# Substitutions in an antibody against phosphohistidine phosphatase

The target, phosphohistidine phosphatase: MQVFIMRHGDAALDAASDSVRPLTPCGCDESRLMANWLKGQKVDIERVLVSPFLRAEQTLDVVGDCMNLPAQVDVLPELTPCGDVGLVSAYLQALANEEIGSVLVISHLPLVGYLVSELCPGETPPMFTTSAIANVTLDESGKGTFNWQMSPCNLKMAKAI

The starting antibody Fv, with heavy (HC) and light (LC) chains each numbered sequentially: VH: QVQLVQSGAEVKKPGSSVKVSCKASGGTLSSYPVSWVRQAPGQGLEWMGGILPEYGVINYAQKFQGRVTITADESTSTAYMELSSLRSEDTAVYYCARPDSFDEDNPALGIWGQGTMVTVSS VL: DIQMTQSPSTLSASVGDRVTITCRASQSVLSYLAWYQQKPGKAPKLLIYKASSLQSGVPSRFSGSGSGTEFTLTISSLQPDDFATYYCQQPAGSYWTFGGGTKVEIK

Folding the sequences together gives this model.
């Protein structure tokens, strides 16, 4: 099973509370850049897991404007900043047992970094910039391999050349 | 400014329960993790657990699992911590705390209640 | 749970001294490390968040550094108001932990 772990896009500081901080224009543009890049890699997403925080849901909305996403979207409280990475890993293992081929996960730091380490024995938690995506492959035993991580900065530098 | 105001000091007998309240004024608790931290006399800080009230996500430190219950009432902006089966070693100051930062997803505890002294004696 | 090991447990220093306190995590906490100051009878006060970011209203003589598993709080020139107990804390993940504390005493 392919797992794409995405940190939400850049978000505004002015809001009524943390959970309702919206994406900035930069956060939208960078999330669009990442989604178009994934589309160019011919990624086919079969399930979406998203944090209920507005900035995560808006990141999903931007991605959905750029590429085809499944109708089924699971909003998981465990993907919030206080979420238990072990429960997220168990959820992903259950999806693998249901023969789901690919999953997009949209969440926050530090959880996105700890999720890579939880799925991939021996990996230290990688740093995620906003809108960055890490790819992990879960094998038949449920062990993860950390394949790559891509960020808006990496893509902007590649396009400038 | 958000302020956290806790309920008053309590004296309890061993085997009883205590429920400490933590009310936010001038702000909200709902989208921030609210932590409970205790400190026995002359001892260090000990995280007991926390709640994210808006989504009902609750985590307990392993040491307190089964004795602590953390709840929140969003309509009153009040969090609660209940500790059962009290022992003399539960004598401590109990703090509630939450983050104050909008800068990033950083849950560092910038806003603290005044503390509630709980004394457990026969 | 992520264990936080803080050293030294007690430190004797004079006004004007450079003070260094260390904190070690049992696994990586990235940059999610906070430092608190506590005086007797008072609630803890946040000094440093994200390992090196200074909380508003905290004097610039306080600084933090480190990432991953090893972190340092430095007081560049100790002042009389700085005699207190200092705690590191990881607010990463779902289970938060404090270090054991470092009491900074007058020499």
């Amino acid at each position: 099973m392919q797992v794409f772990i995405m940190r939400h896009g850049d978000a505004a500081l002015d809001a009524a509370s943390d959970s309702v901080r919206p994406l900035t224009p930069c956060g939208c543009d960078e999330s669009r850049l990442m989604a178009n890049w994934l589309k160019g890699q011919k990624v086919d997403i079969e399930r979406v897991l998203v944090s209920p925080f507005l900035r995560a849901e808006q990141t999903l909305d931007v991605v959905g404007d750029c590429m085809n996403l499944p109708a089924q979207v699971d909003v998981l409280p465990e993907l919030t900043p206080c979420g238990d990475v072990g429960l997220v890993s168990a959820y992903l293992q259950a999806l693998a047992n249901e023969e789901i081929g690919s999953v997009l996960v949209i969440s926050h730091l530090p959880l996105v970094g700890y999720l890579v380490s939880e799925l991939c024995p021996g990996e230290t938690p990688p740093m995620f910039t906003t809108s960055a995506i890490a790819n992990v492959t879960l094998d038949e035993s449920g062990k993860g391999t950390f394949n790559w991580q891509m960020s808006p900065c990496n893509l902007k530098m590649a396009k400038a050349i | 400014q958000v302020q956290l105001v806790q309920s008053g000091a309590e004296v309890k007998k061993p085997g009883s329960s205590v429920k400490v309240s933590c009310k936010a004024s001038g702000g909200t608790l709902s989208s921030y993790p609210v932590s409970w931290v205790r400190q026995a006399p002359g001892q260090g800080l000990e995280w007991m657990g926390g709640i994210l009230p808006e989504y009902g996500v609750i985590n307990y430190a392993q040491k307190f699992q089964g004795r602590v219950t953390i709840t929140a009432d969003e309509s009153t902006s009040t969090a609660y911590m209940e500790l059962s089966s009290l022992r003399s070693e539960d004598t401590a100051v109990y703090y509630c705390a939450r983050p104050d930062s909008f800068d990033e997803d950083n849950p560092a505890l910038g806003i603290w209640g005044q503390g509630t002294m709980v004394t457990v004696s026969s | 749970d992520i264990q936080m090991t803080q050293s030294p447990s007690t430190l004797s220093a004079s006004v004007g001294d450079r003070v260094t306190i260390t904190c070690r995590a049992s696994q990586s906490v990235l940059s999610y490390l906070a430092w608190y100051q506590q005086k007797p009878g008072k609630a803890p006060k946040l000094l440093i968040y994200k390992a090196s970011s200074l909380q508003s209203g905290v004097p610039s003589r306080f600084s933090g550094s480190g990432s991953g598993t090893e972190f340092t709080l430095t007081i560049s020139s100790l002042q009389p108001d700085d005699f207190a107990t200092y705690y590191c804390q990881q607010p990463a993940g779902s289970y938060w932990t404090f270090g054991g504390g470092t009491k900074v005493e007058i020499k």

All structures and outcomes here are computed by a prediction model, not measured in an experiment.

## HC P to Q at position 107

What happens when glutamine replaces this CDR-H3 proline?

Result: Predicted affinity increases, and the variant becomes the parent sequence. HC P107 has no consistent contact, whereas Q107 grazes target P81, L109 and P110, and HC Y55 gains packing against target S19. Glutamine's longer reach or freer backbone may help the loop settle.

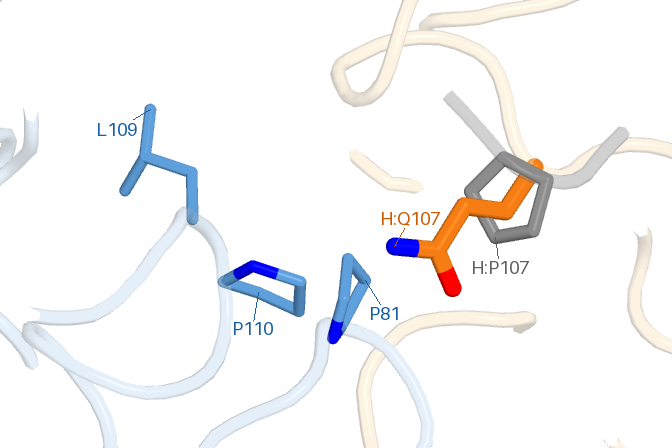
HC P to Q at position 107 near target P81, L109 and P110, with the old side chain gray, the new one orange and target residues blue. Dashes in these pictures mark polar contacts in a single prediction; the text goes by what most predictions agree on, which may be fewer bonds.

## LC P to S at position 91

Does replacing a proline in CDR-L3 have the same effect?

Result: Predicted affinity is essentially unchanged, so the parent sequence stays. Unlike the proline, LC S91 brushes target P110, and LC S94 gains a hydrogen bond to the backbone of target G83, with no evident benefit.

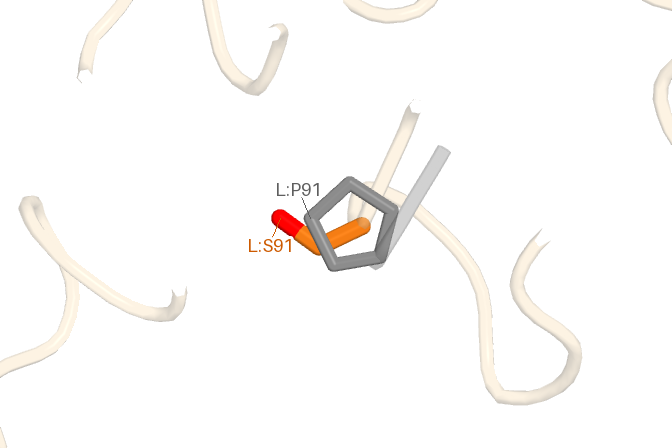
LC P to S at position 91, with no target residue near enough to draw.

## HC F to M at position 102, HC Q to W at position 107, LC Y to Q at position 32

What follows from removing two aromatic rings and adding another across CDR-H3 and CDR-L1?

Result: Predicted affinity decreases sharply, and the variant is dropped. In the parent sequence, HC F102 lies against target S17, D18 and R21, HC Q107 touches the target lightly, and LC Y32 rests on target P110. The variant cannot be placed reliably, and no single substitution can be blamed.

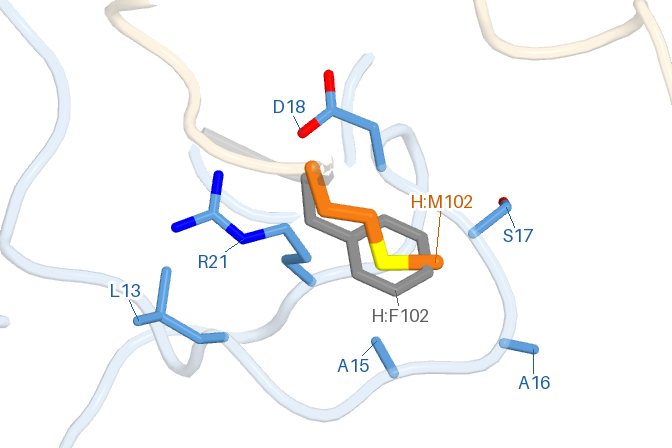
HC F to M at position 102, with target residues including S17, D18 and R21.

## HC V to M at position 57

How does a longer hydrophobic side chain fare here in CDR-H2?

Result: Predicted affinity decreases, so valine stays. HC M57 keeps valine's contact with target P77 and reaches target E78, while LC A92 gains packing on target P110. However, HC Y55 loses target S19, suggesting that the extra length disturbs a neighbor's fit.

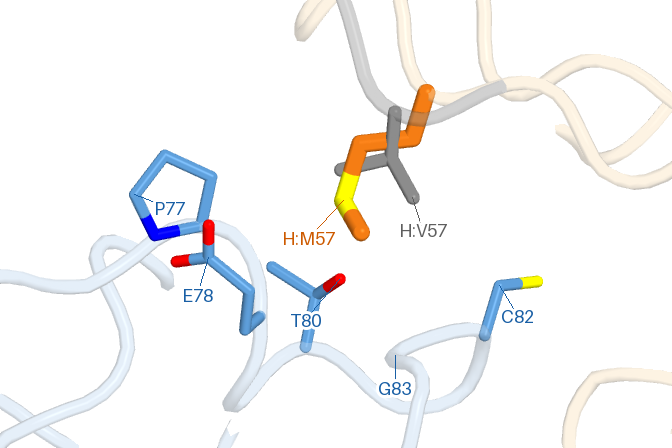
HC V to M at position 57 beside target P77, E78 and T80.

## LC S to D at position 94

What does a negative charge do at this CDR-L3 site?

Result: There is a large decrease in predicted affinity, and serine is retained. LC S94 sits against target D84, so aspartate would probably bring like charges together. Repulsion remains an inference, because the variant's modelled position is uncertain.

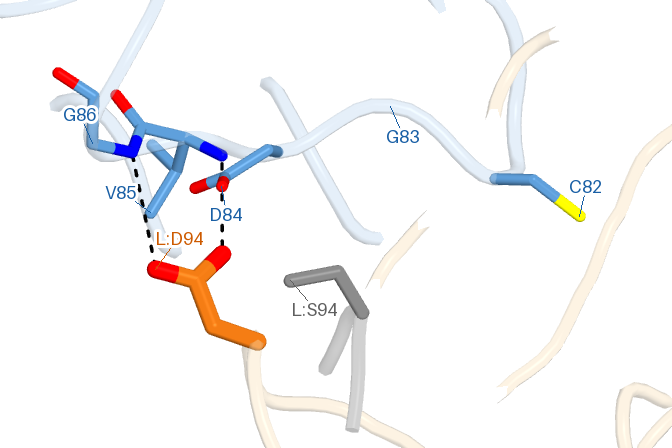
LC S to D at position 94 by the target stretch from C82 to G86.

## LC V to W at position 29

What if a bulky ring replaces this small CDR-L1 side chain?

Result: Predicted affinity holds about level, and the substitution is not kept. LC V29 only skims target Y114, while W29 presses against target G113, Y114 and P125. Losses may offset that gain: LC S28 gives up its backbone hydrogen bond to target Y114, LC L30 its packing on target P125, and LC S94 its packing on target D84.

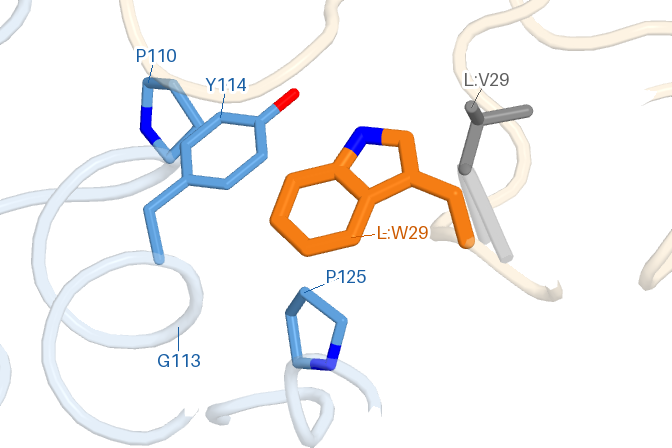
LC V to W at position 29 near target G113, Y114 and P125, with the old binder overlaid on the new pose.

## HC S to Q at position 31, HC E to H at position 54, LC V to I at position 29

How do joint changes in CDR-H1, CDR-H2 and CDR-L1 play out?

Result: Predicted affinity decreases steeply, leaving the parent sequence in place. Beforehand, HC S31 lightly touches the target's S17 to S19 loop, HC E54 hydrogen-bonds to target S19, and LC V29 grazes target Y114. Disrupting that hydrogen bond could matter, but there is no dependable model of the variant complex to check.

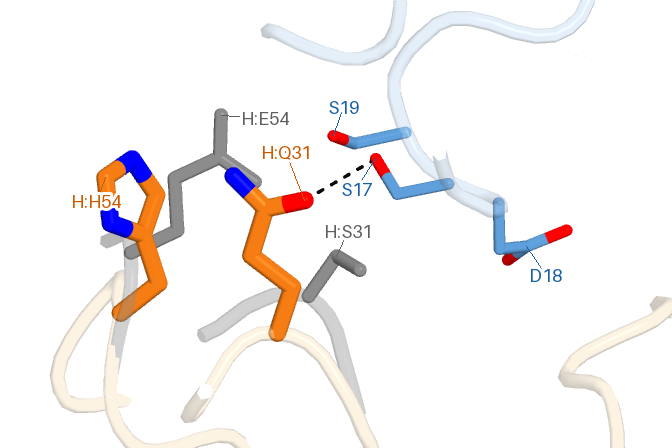
HC S to Q at position 31 and E to H at position 54, with target S17, D18 and S19.

## HC Y to F at position 55

Does removing a single hydroxyl from CDR-H2 matter?

Result: Predicted affinity increases, and phenylalanine joins the parent sequence. Both rings contact target S19, P52, F53 and T80, so the contacts alone do not explain the gain. The nonpolar surface of target P52 and F53 may prefer a ring with no hydroxyl to bury.

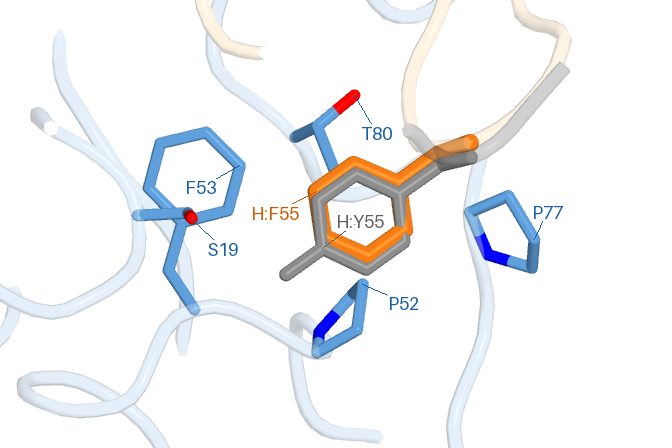
HC Y to F at position 55 among target S19, P52, F53 and T80.

## LC G to T at position 93

What comes of giving this CDR-L3 position a side chain?

Result: The variant shows increased predicted affinity and is carried forward. LC G93 hardly reaches target Y114, but T93 packs against this helix residue, plausibly using its methyl group. LC Y95 also gains packing on target D84, although framework residue LC I2 loses its contact with target Y114.

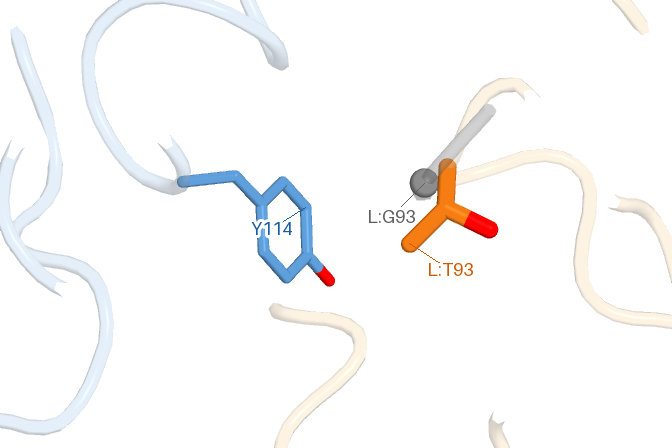
LC G to T at position 93 next to target Y114.

## LC S to M at position 28

How does methionine compare with serine at this CDR-L1 site?

Result: Predicted affinity decreases greatly, and serine stays. The backbone hydrogen bond to target Y114 survives, but the residue's packing moves from target P125 to T124. HC D105 gains a salt bridge with target R7, and LC L30 meets target M127. These additions do not explain the decrease, though they may signal a shifted fit.

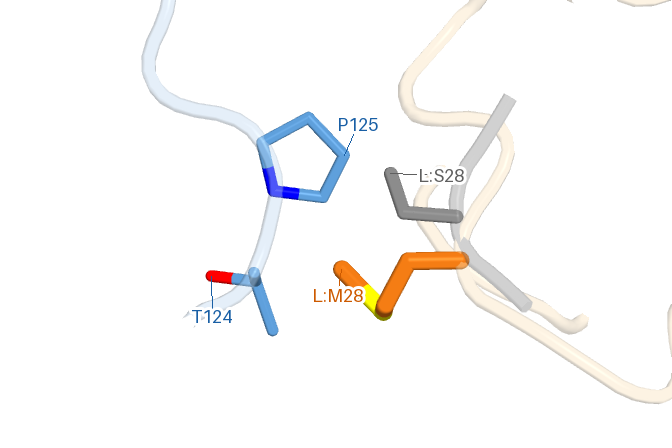
LC S to M at position 28 with target T124 and P125.

## LC T to I at position 93

What if this CDR-L3 threonine becomes larger and fully nonpolar?

Result: A large decrease in predicted affinity follows, so threonine is kept. LC I93 only grazes target Y114, LC S28 loses its backbone hydrogen bond to that residue, and LC Y95 stops packing against target D84. Glycine may be too small here, and isoleucine too bulky or too nonpolar.

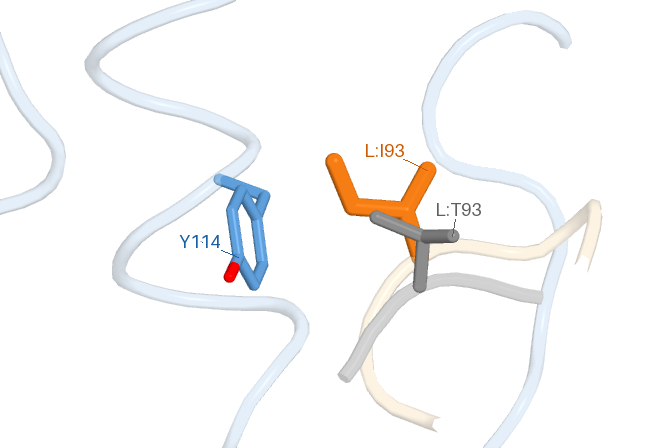
LC T to I at position 93 beside target Y114.

## HC F to W at position 55, HC D to T at position 103, LC S to R at position 28

What is the effect of a bigger ring together with a more positive charge?

Result: Predicted affinity decreases sharply, and none of the substitutions is kept. In the parent sequence, HC F55 fits against target P52 and F53, HC D103 in CDR-H3 skims target D18 and R21, and LC S28 engages target Y114 and P125. Crowding is possible, but the variant has no trustworthy placement and the cause is unresolved.

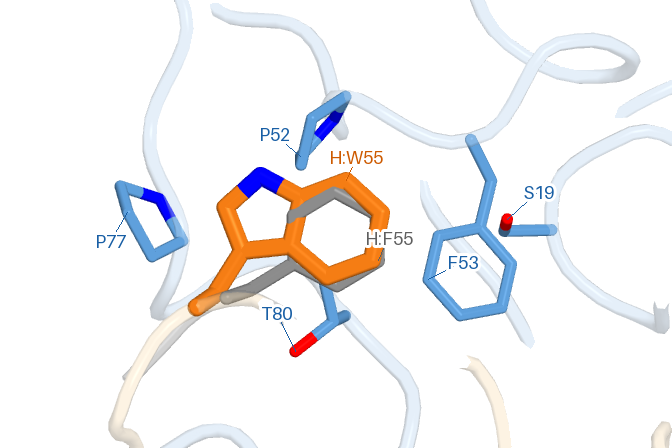
HC F to W at position 55 near target S19, P52, F53 and T80.

## HC S to T at position 101, LC P to S at position 91, LC Y to R at position 95

How does the earlier CDR-L3 serine fare alongside a nearby arginine and a conservative CDR-H3 change?

Result: Together they increase predicted affinity, giving a new parent sequence. HC position 101 has no stable contact before or after, and LC S91 again brushes target P110. LC R95 loses tyrosine's hydrogen bond and packing with target D84 and makes no lasting contact, while LC S94 gains packing on target D84 and HC E104 on target P81. Longer-range attraction between arginine and target D84 is conceivable, but no substitution can be credited individually.

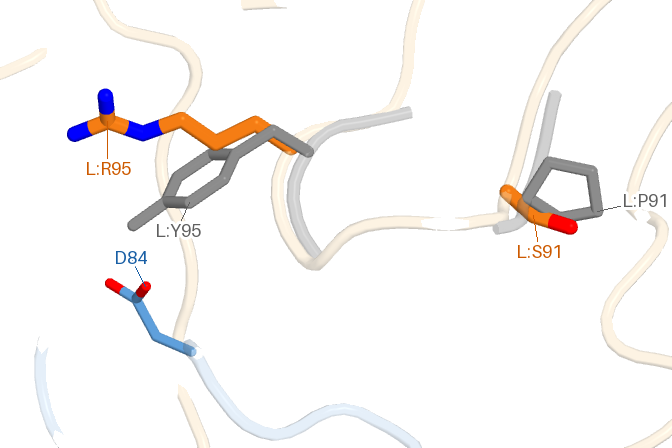
LC Y to R at position 95 and P to S at position 91, with target D84.

## HC P to Y at position 33, HC D to A at position 105, LC Y to F at position 32

What happens when CDR-H1 gains a ring, CDR-H3 sheds a charge and CDR-L1 sheds a hydroxyl?

Result: Predicted affinity increases, and all three are adopted. HC Y33 rests on target C82, as proline does. HC A105 grazes target L109, where aspartate has no consistent contact, and LC F32 extends tyrosine's packing on target P110 to L109 and Y114. Lower polarity may suit this hydrophobic patch, though the substitutions are not tested separately.

Elsewhere, HC S31 and F102 gain contacts with target S17, and HC L52 with target T80. HC F55 loses target T80, and HC V57 and F102 lose target C82.

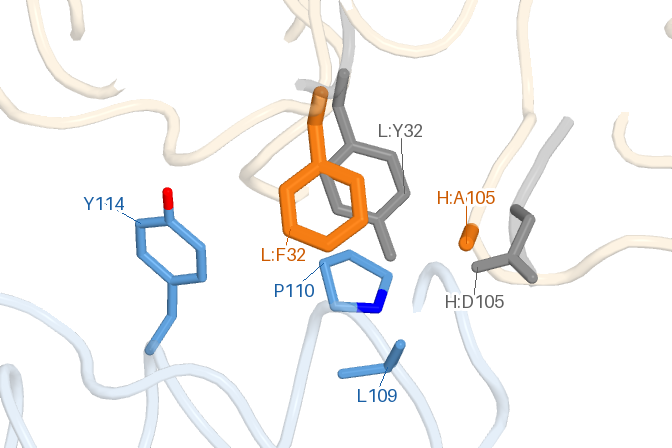
LC Y to F at position 32 and HC D to A at position 105, with target L109, P110 and Y114.

## The resulting design

The best design overall is this last variant, with a large increase in predicted affinity over the start. It carries the new residues HC Y33, F55, T101, A105 and Q107, and LC F32, S91, T93 and R95.

Its sequence: VH: QVQLVQSGAEVKKPGSSVKVSCKASGGTLSSYYVSWVRQAPGQGLEWMGGILPEFGVINYAQKFQGRVTITADESTSTAYMELSSLRSEDTAVYYCARPDTFDEANQALGIWGQGTMVTVSS VL: DIQMTQSPSTLSASVGDRVTITCRASQSVLSFLAWYQQKPGKAPKLLIYKASSLQSGVPSRFSGSGSGTEFTLTISSLQPDDFATYYCQQSATSRWTFGGGTKVEIK

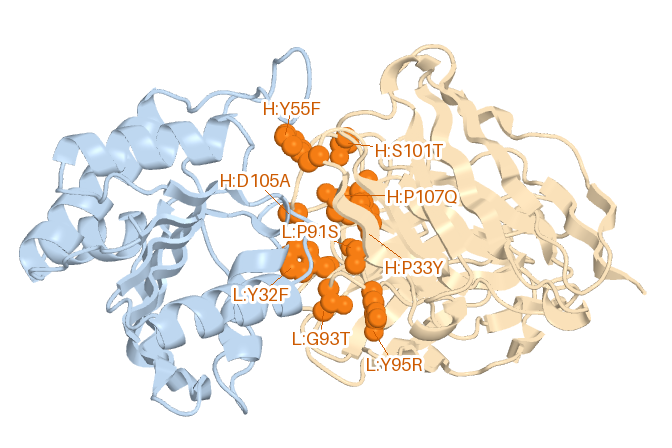
The whole final complex, with the target pale blue, the binder pale orange and side chains that differ from the start as orange spheres.

## What this target wants from a binder

The predictions favor aromatic rings on three patches: HC F55 against target P52 and F53, LC F32 against target L109, P110 and Y114, and HC F102 against target S17, D18 and R21. Only at HC position 55 is the preference for phenylalanine shown in isolation. Around target Y114 and P125, they favor compact side chains at LC S28 and T93, with LC L30 and A92 adding packing.

Polar anchors complete the modelled interface. HC S31 and E54 hydrogen-bond to target S17 and S19 respectively, and HC N59 to the backbone of target C82. In the final model, HC E104 forms salt bridges with target R7 and R55 and hydrogen bonds with target H8 and H108. An acidic side chain appears to suit that site, although no variant tests it.

The predictions disfavor methionine at HC position 57 or LC position 28, isoleucine at LC position 93, and aspartate at LC position 94 beside target D84. Overall, they favor side chains that fit alongside their neighbors over those that simply reach more of the target.